The target is an integrase from Gammaproteobacteria.

Target sequence: MSKELSLAAENGAEVSELPNGLSFNASTGQWRAQYKGQRITYSTARYGDMAKDLAHSALKRMLAGNFDPVADDLLLKYSWRMDDAATQLGLSLGQLRQWMLTGIVNGKEIRSPKRDVQGVDRISGHELMMAQERLRLE

Starting nanobody, numbered sequentially along the chain: EVQLLESGGGEVQPGGSLRLSCAASGFTVSSGNMHWYRQAPGKQREWVSTILIVGLQAYAESVKGRFTISRDNAKNTLYLQMSSLRAEDTAVYYCARISRTPTSPDVWGQGTLVTVKP

Modelled complex:
Amino acid sequence: MSKELSLAAENGAEVSELPNGLSFNASTGQWRAQYKGQRITYSTARYGDMAKDLAHSALKRMLAGNFDPVADDLLLKYSWRMDDAATQLGLSLGQLRQWMLTGIVNGKEIRSPKRDVQGVDRISGHELMMAQERLRLE
Amino acid sequence: EVQLLESGGGEVQPGGSLRLSCAASGFTVSSGNMHWYRQAPGKQREWVSTILIVGLQAYAESVKGRFTISRDNAKNTLYLQMSSLRAEDTAVYYCARISRTPTSPDVWGQGTLVTVKP
Repeated sequence: MSKELSLAAENGAEVSELPNGLSFNASTGQWRAQYKGQRITYSTARYGDMAKDLAHSALKRMLAGNFDPVADDLLLKYSWRMDDAATQLGLSLGQLRQWMLTGIVNGKEIRSPKRDVQGVDRISGHELMMAQERLRLE
Repeated sequence: EVQLLESGGGEVQPGGSLRLSCAASGFTVSSGNMHWYRQAPGKQREWVSTILIVGLQAYAESVKGRFTISRDNAKNTLYLQMSSLRAEDTAVYYCARISRTPTSPDVWGQGTLVTVKP
């Protein structure tokens, strides 16, 4: 998709292209994900610009049938040692570090942050949840 | 096939202890986030405790300090050690694995009854 088309879509997406089940309540400052009796909200006061991403990620997992709000809350509560994060994702530490840098895991290319995490001891719960969504590992 | 089988329920005096077991088959207990829920007569099912794949443990406020979740990977079994039991702990207790993929359904046991005598 070209940059010009992406900019136009970005403007439309802010107003008219939110997926069904993802919404923002301006009076409370909260992003909401909702699907078939499942609901979660993330406040912009607490999460800033990440609140939309967190709600969207939750909606995707609700639609896929693997939304676990208790586990999500626990993940977001902490910063995580890199080895614990790898364990939670079902990866070795080396696999996690390699994927974060290169996008390669188990011979497949999966969109990654392209971040060199050599010497990084911890990642945020938000980063761990986004890794979980992108990797879709068991 | 994937199954969870609870055991260890029974009658107990207030202040007493019980250990619930949840034997898993068809998957490794450490490969999923594992939960205990309970349902008292006339009430909705409520969350009790969770152990994450990484081993982090969490508890509902009503049971903190009295209940301990654990797992034994060699026996492929999840446990709930309950102590200082109260009348309000009377319920059917369920273990569950909440699926991380859309192709794997959530797995629930049939439940085990815990009765704390008044």

All structures and effects on binding described here are computed predictions, not laboratory measurements.

Design 1 mutates the nanobody's isoleucine 53 to arginine in CDR2 and isoleucine 98 to valine in CDR3. The isoleucines rest against target Gln88 and Asp68, respectively. The predicted effect is strongly negative, and the starting design remains the incumbent. The variant cannot be placed reliably, so neither the added charge nor the shortened side chain can be singled out.

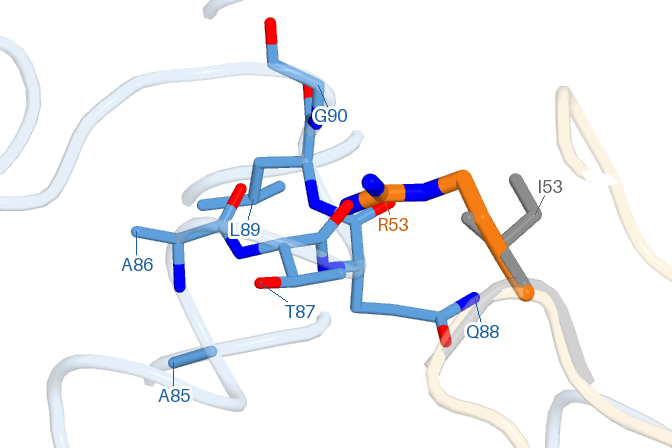
Isoleucine 53 to arginine, overlaid on the earlier pose near target Thr87 and Gln88, with the old side chain gray, the new one orange and target residues blue. Dashes in these pictures mark polar contacts in a single prediction; the text counts only contacts that most of the models share.

Design 2 changes valine 54 to isoleucine and arginine 100 to leucine. In CDR2, Val54 lies against target Trp80, Asp84 and Thr87, with a backbone hydrogen bond to Gln88; in CDR3, Arg100 hydrogen-bonds to target Asn66 and Gln132. The modelled interaction gets much weaker. No dependable structure emerges, leaving crowding at 54 and lost polar bonds at 100 as possible causes.

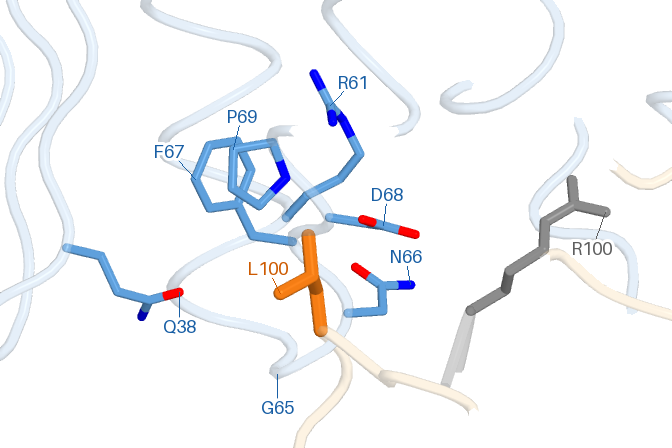
Arginine 100 to leucine, overlaid on the earlier pose near target Gly65, Asn66 and Asp68.

Design 3 takes leucine 52 to alanine and serine 99 to arginine. Leu52 in CDR2 covers target Ala71 and Leu74, while Ser99 in CDR3 grazes target Gly65 and Asn66. The pair is computed to be highly unfavorable. Its contacts are uncertain, but alanine may leave a gap against the hydrophobic helix face.

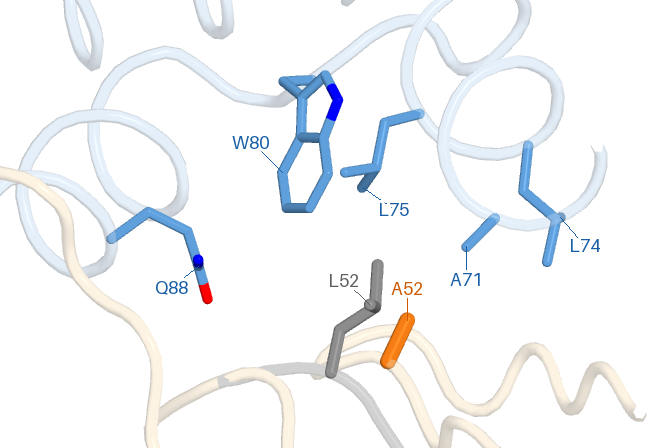
Leucine 52 to alanine, with target Ala71, Leu74 and Trp80.

Design 4 converts histidine 35 to threonine and leucine 56 to arginine. His35 in CDR1 hydrogen-bonds to target Asp68 and touches Val70; Leu56 in CDR2 meets target Leu74 and Tyr78. This variant is predicted to bind far more weakly. It has no trustworthy pose, though threonine may fall short of the aspartate, and arginine may suit the nonpolar patch poorly.

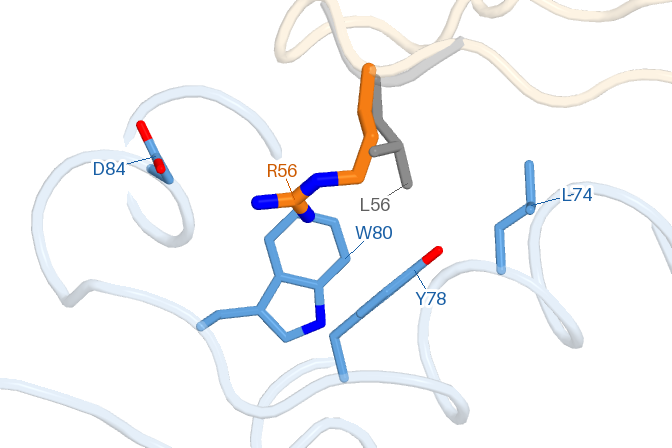
Leucine 56 to arginine, overlaid on the earlier pose beside target Leu74, Tyr78 and Trp80.

Design 5 mutates isoleucine 53 to asparagine and isoleucine 98 to leucine, replacing the side chains against target Gln88 and Asp68. A large negative effect is predicted. With no reliable placement, a preference for isoleucine's branched shape at either site is only a guess.

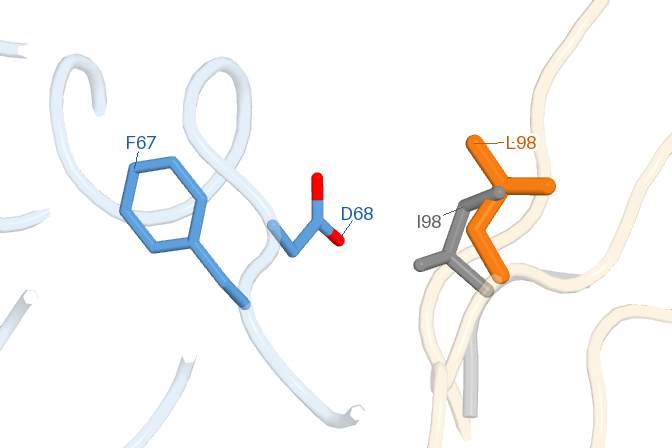
Isoleucine 98 to leucine, overlaid on the earlier pose by target Phe67 and Asp68.

Design 6 changes proline 102 to glutamine and proline 105 to lysine, both in CDR3. Pro102 leans on target Ala64, while Pro105 has no lasting partner. The modelled interaction gets stronger, making this the incumbent. Gln102 holds no steady contact and Lys105 only brushes target Gly65, but binder Asn33 now reaches target Ala71. Removing the prolines may let the loop settle differently.

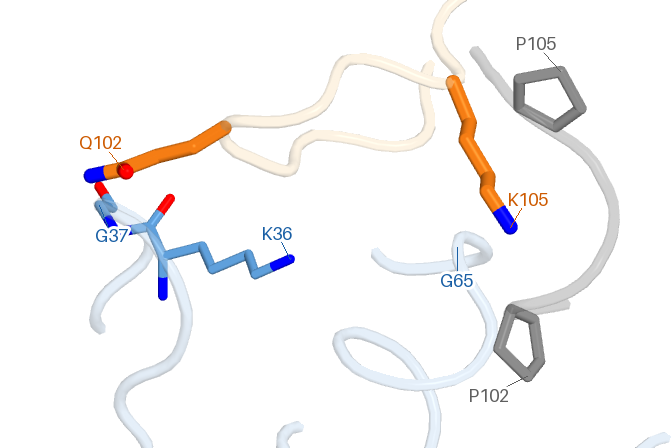
Proline 102 to glutamine and proline 105 to lysine near target Lys36, Gly37 and Gly65, with the old binder overlaid on the new pose.

Design 7 takes serine 31 to isoleucine and leucine 52 to isoleucine. Ser31 in CDR1 makes no consistent contact, whereas Leu52 now sits against target Ala71, Leu74 and Trp80. The result is computed to be very unfavorable. No pose is well supported; branching closer to the backbone may spoil the fit at 52, but the mutation at 31 could also matter.

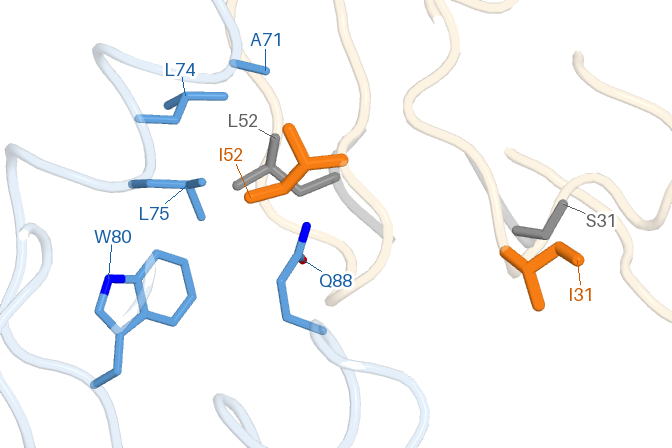
Leucine 52 to isoleucine and serine 31 to isoleucine, with target Ala71, Leu74 and Trp80.

Design 8 converts arginine 100 to glycine and aspartate 106 to leucine. In the incumbent, neither CDR3 residue steadily engages the target. The variant is predicted to bind more tightly, and both mutations are kept. The pose shifts, with Gly100 skimming target Ala64 and Gly65 and Leu106 finding no partner. These contacts explain little, though glycine may help the loop approach.

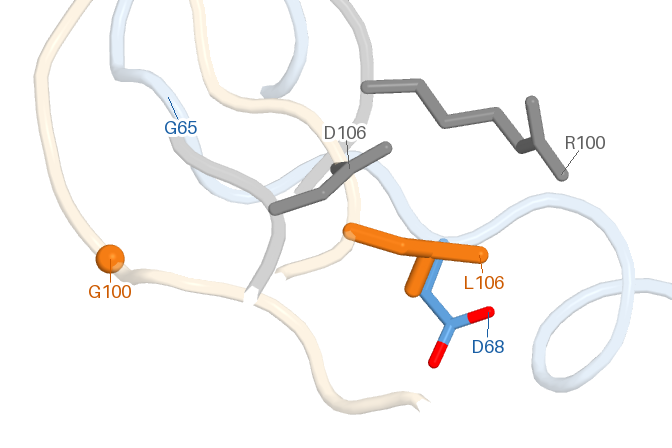
Arginine 100 to glycine and aspartate 106 to leucine, with target Gly65 and Asp68 and the old binder overlaid on the new pose.

Design 9 mutates valine 54 to threonine and threonine 103 to aspartate. Val54 nestles among target Trp80, Asp84, Thr87 and Gln88; Thr103 in CDR3 lightly touches target Gly65. The predicted effect is sharply negative. In a shifted pose, Thr54 hydrogen-bonds to target Gln132, Asp103 has no stable partner, and binder Asn33 trades its bond to target Gln88 for one to Asp68. A hydroxyl may be a poor substitute for valine's methyl group.

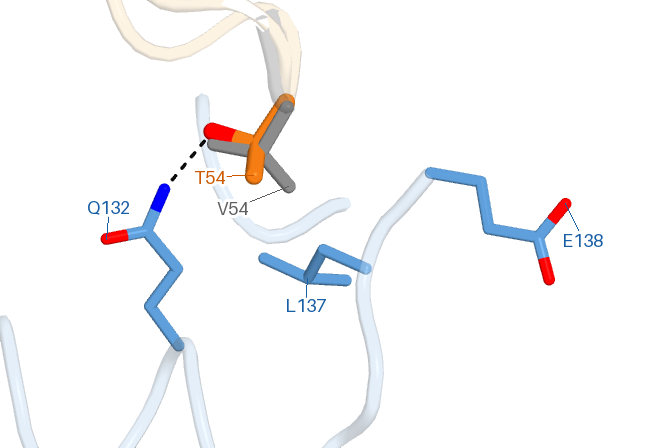
Valine 54 to threonine near target Gln132, Leu137 and Glu138, with the old binder overlaid on the new pose.

Design 10 changes leucine 52 to glutamate and serine 104 to glycine. Leu52 contacts target Ala71, Leu74 and Trp80, and Ser104 in CDR3 hydrogen-bonds to the backbone of target Gly65. The modelled interaction gets far weaker. The binder moves: Glu52 meets target Ala71 and Leu75, Gly104 grazes target Gln38, and binder Asn33 and Ile53 lose their bonds to target Gln88. Charge on a hydrophobic surface is a likely contributor.

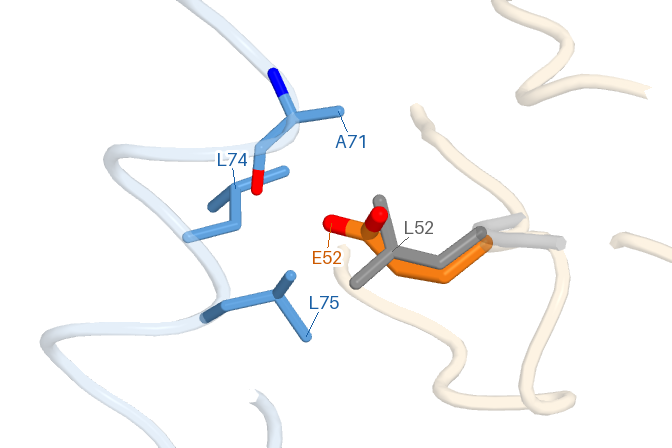
Leucine 52 to glutamate beside target Ala71, Leu74 and Leu75, with the old binder overlaid on the new pose.

Design 11 takes threonine 101 to glycine and serine 104 to threonine in CDR3. Thr101 brushes target Ala64 and Gly65, and Ser104 bonds to the latter's backbone. This combination is computed to be unfavorable. As the pose shifts, Gly101 just reaches target Arg136 and Thr104 has no persistent contact. Losing the serine's hydrogen bond may account for part of the cost.

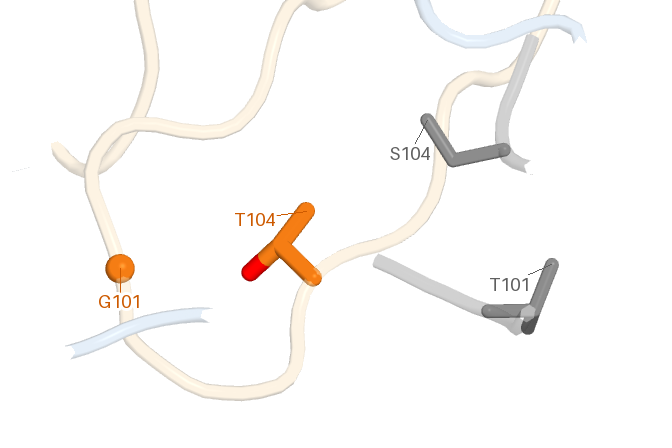
Serine 104 to threonine and threonine 101 to glycine, with the old binder overlaid on the new pose.

Design 12 converts asparagine 33 to glutamine and serine 104 to proline. Asn33 in CDR1 touches target Ala71 and hydrogen-bonds to Gln88, while Ser104 holds target Gly65. The nanobody is predicted to bind more weakly. In the altered pose, Gln33 still meets target Ala71 and Pro104 rests on target Gln38, but neither keeps its predecessor's hydrogen bond, which plausibly explains the decline.

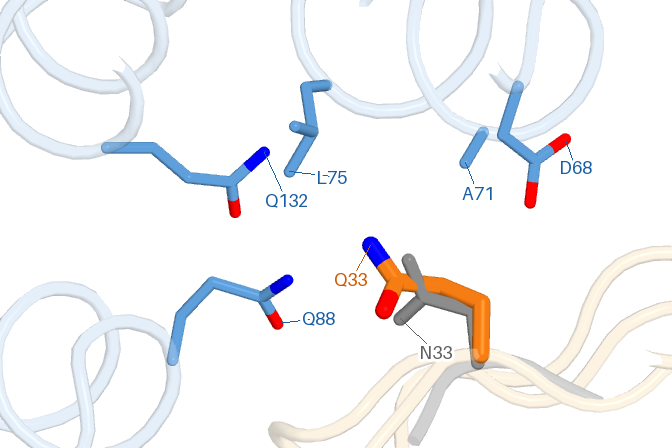
Asparagine 33 to glutamine, with target Asp68, Ala71 and Gln88.

Design 13 mutates glutamine 102 to proline and threonine 103 to aspartate. Gln102 skims target Leu63, Ala64 and Gly65, and Thr103 only that glycine. The predicted effect is positive, and this becomes the incumbent. Pro102 keeps the same light contacts, while Asp103 forms a salt bridge with target Lys36, a hydrogen bond to Tyr35 and a backbone pairing with Leu63. Binder Ser99 also gains bonds to target Gly65. Since Asp103 found no partner in design 9, it may need Pro102 to orient it, Val54 to hold the pose, or both.

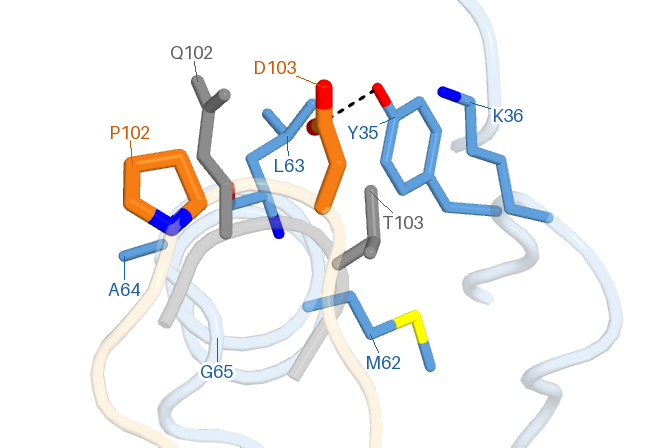
Threonine 103 to aspartate and glutamine 102 to proline, with target Tyr35, Lys36 and Leu63.

Design 14 changes serine 99 to asparagine and glycine 100 to serine. Both old residues hydrogen-bond, backbone to backbone, with target Gly65. The modelled interaction gets weaker. Their replacements merely brush that glycine, and binder Asp103 loses its bond to target Leu63, suggesting that larger side chains keep the backbones apart.

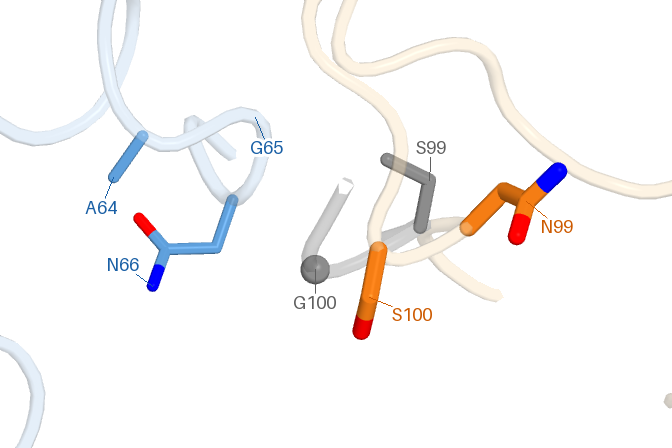
Glycine 100 to serine and serine 99 to asparagine, with target Ala64, Gly65 and Asn66.

Design 15 takes valine 54 to tyrosine and lysine 105 to asparagine. Val54 sits against target Trp80, Asp84 and Thr87, and Lys105 against target Gln38. The change is computed to be strongly unfavorable. Asn105 retains that contact, while Tyr54 touches target Thr87 and Gln88 but loses Trp80, Asp84 and the backbone bond to Gln88. The ring is probably too large for the site, though its effect is not isolated.

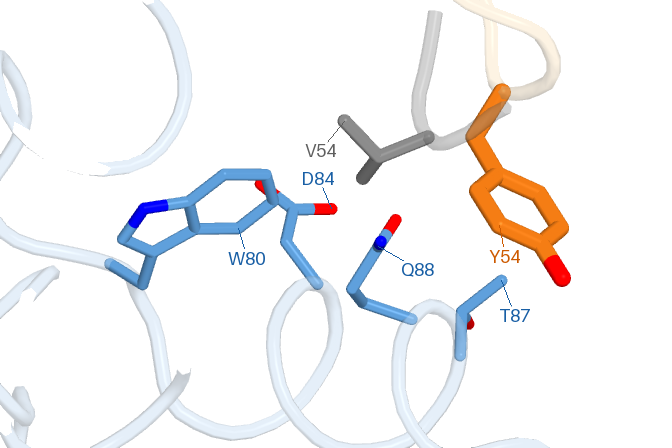
Valine 54 to tyrosine, with target Trp80, Asp84, Thr87 and Gln88.

Design 13 is the best overall and is predicted to bind far more tightly than the start. It carries Gly100, Asp103, Lys105 and Leu106, with position 102 back at proline.

Final sequence: EVQLLESGGGEVQPGGSLRLSCAASGFTVSSGNMHWYRQAPGKQREWVSTILIVGLQAYAESVKGRFTISRDNAKNTLYLQMSSLRAEDTAVYYCARISGTPDSKLVWGQGTLVTVKP

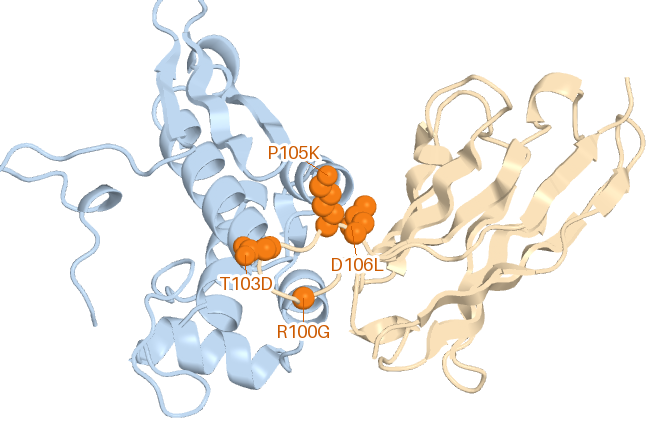
The final complex, with the target pale blue, the binder pale orange and side chains that differ from the start as orange spheres.

The predictions favor a binder with a closely fitted, nonpolar CDR2: Leu52 against target Ala71, Leu74 and Trp80, a compact Val54 beside target Trp80 and Thr87, and Leu56 over target Tyr78 and Trp80. Around these, binder Asn33 and the backbone at 53 and 54 hydrogen-bond to target Gln88, while binder His35 and Ile98 engage target Asp68. In CDR3, they favor small residues at 99 and 100 to pair with the backbone of target Gly65, serine at 104, and aspartate at 103, following a proline, to meet target Tyr35 and Lys36.

Because the mutations come in pairs, individual preferences remain inferences. With that caution, the predictions argue against charge at binder positions 52, 53 or 56, a shorter or differently branched residue at 52, added bulk or polarity at 54, and larger side chains at 99 and 100.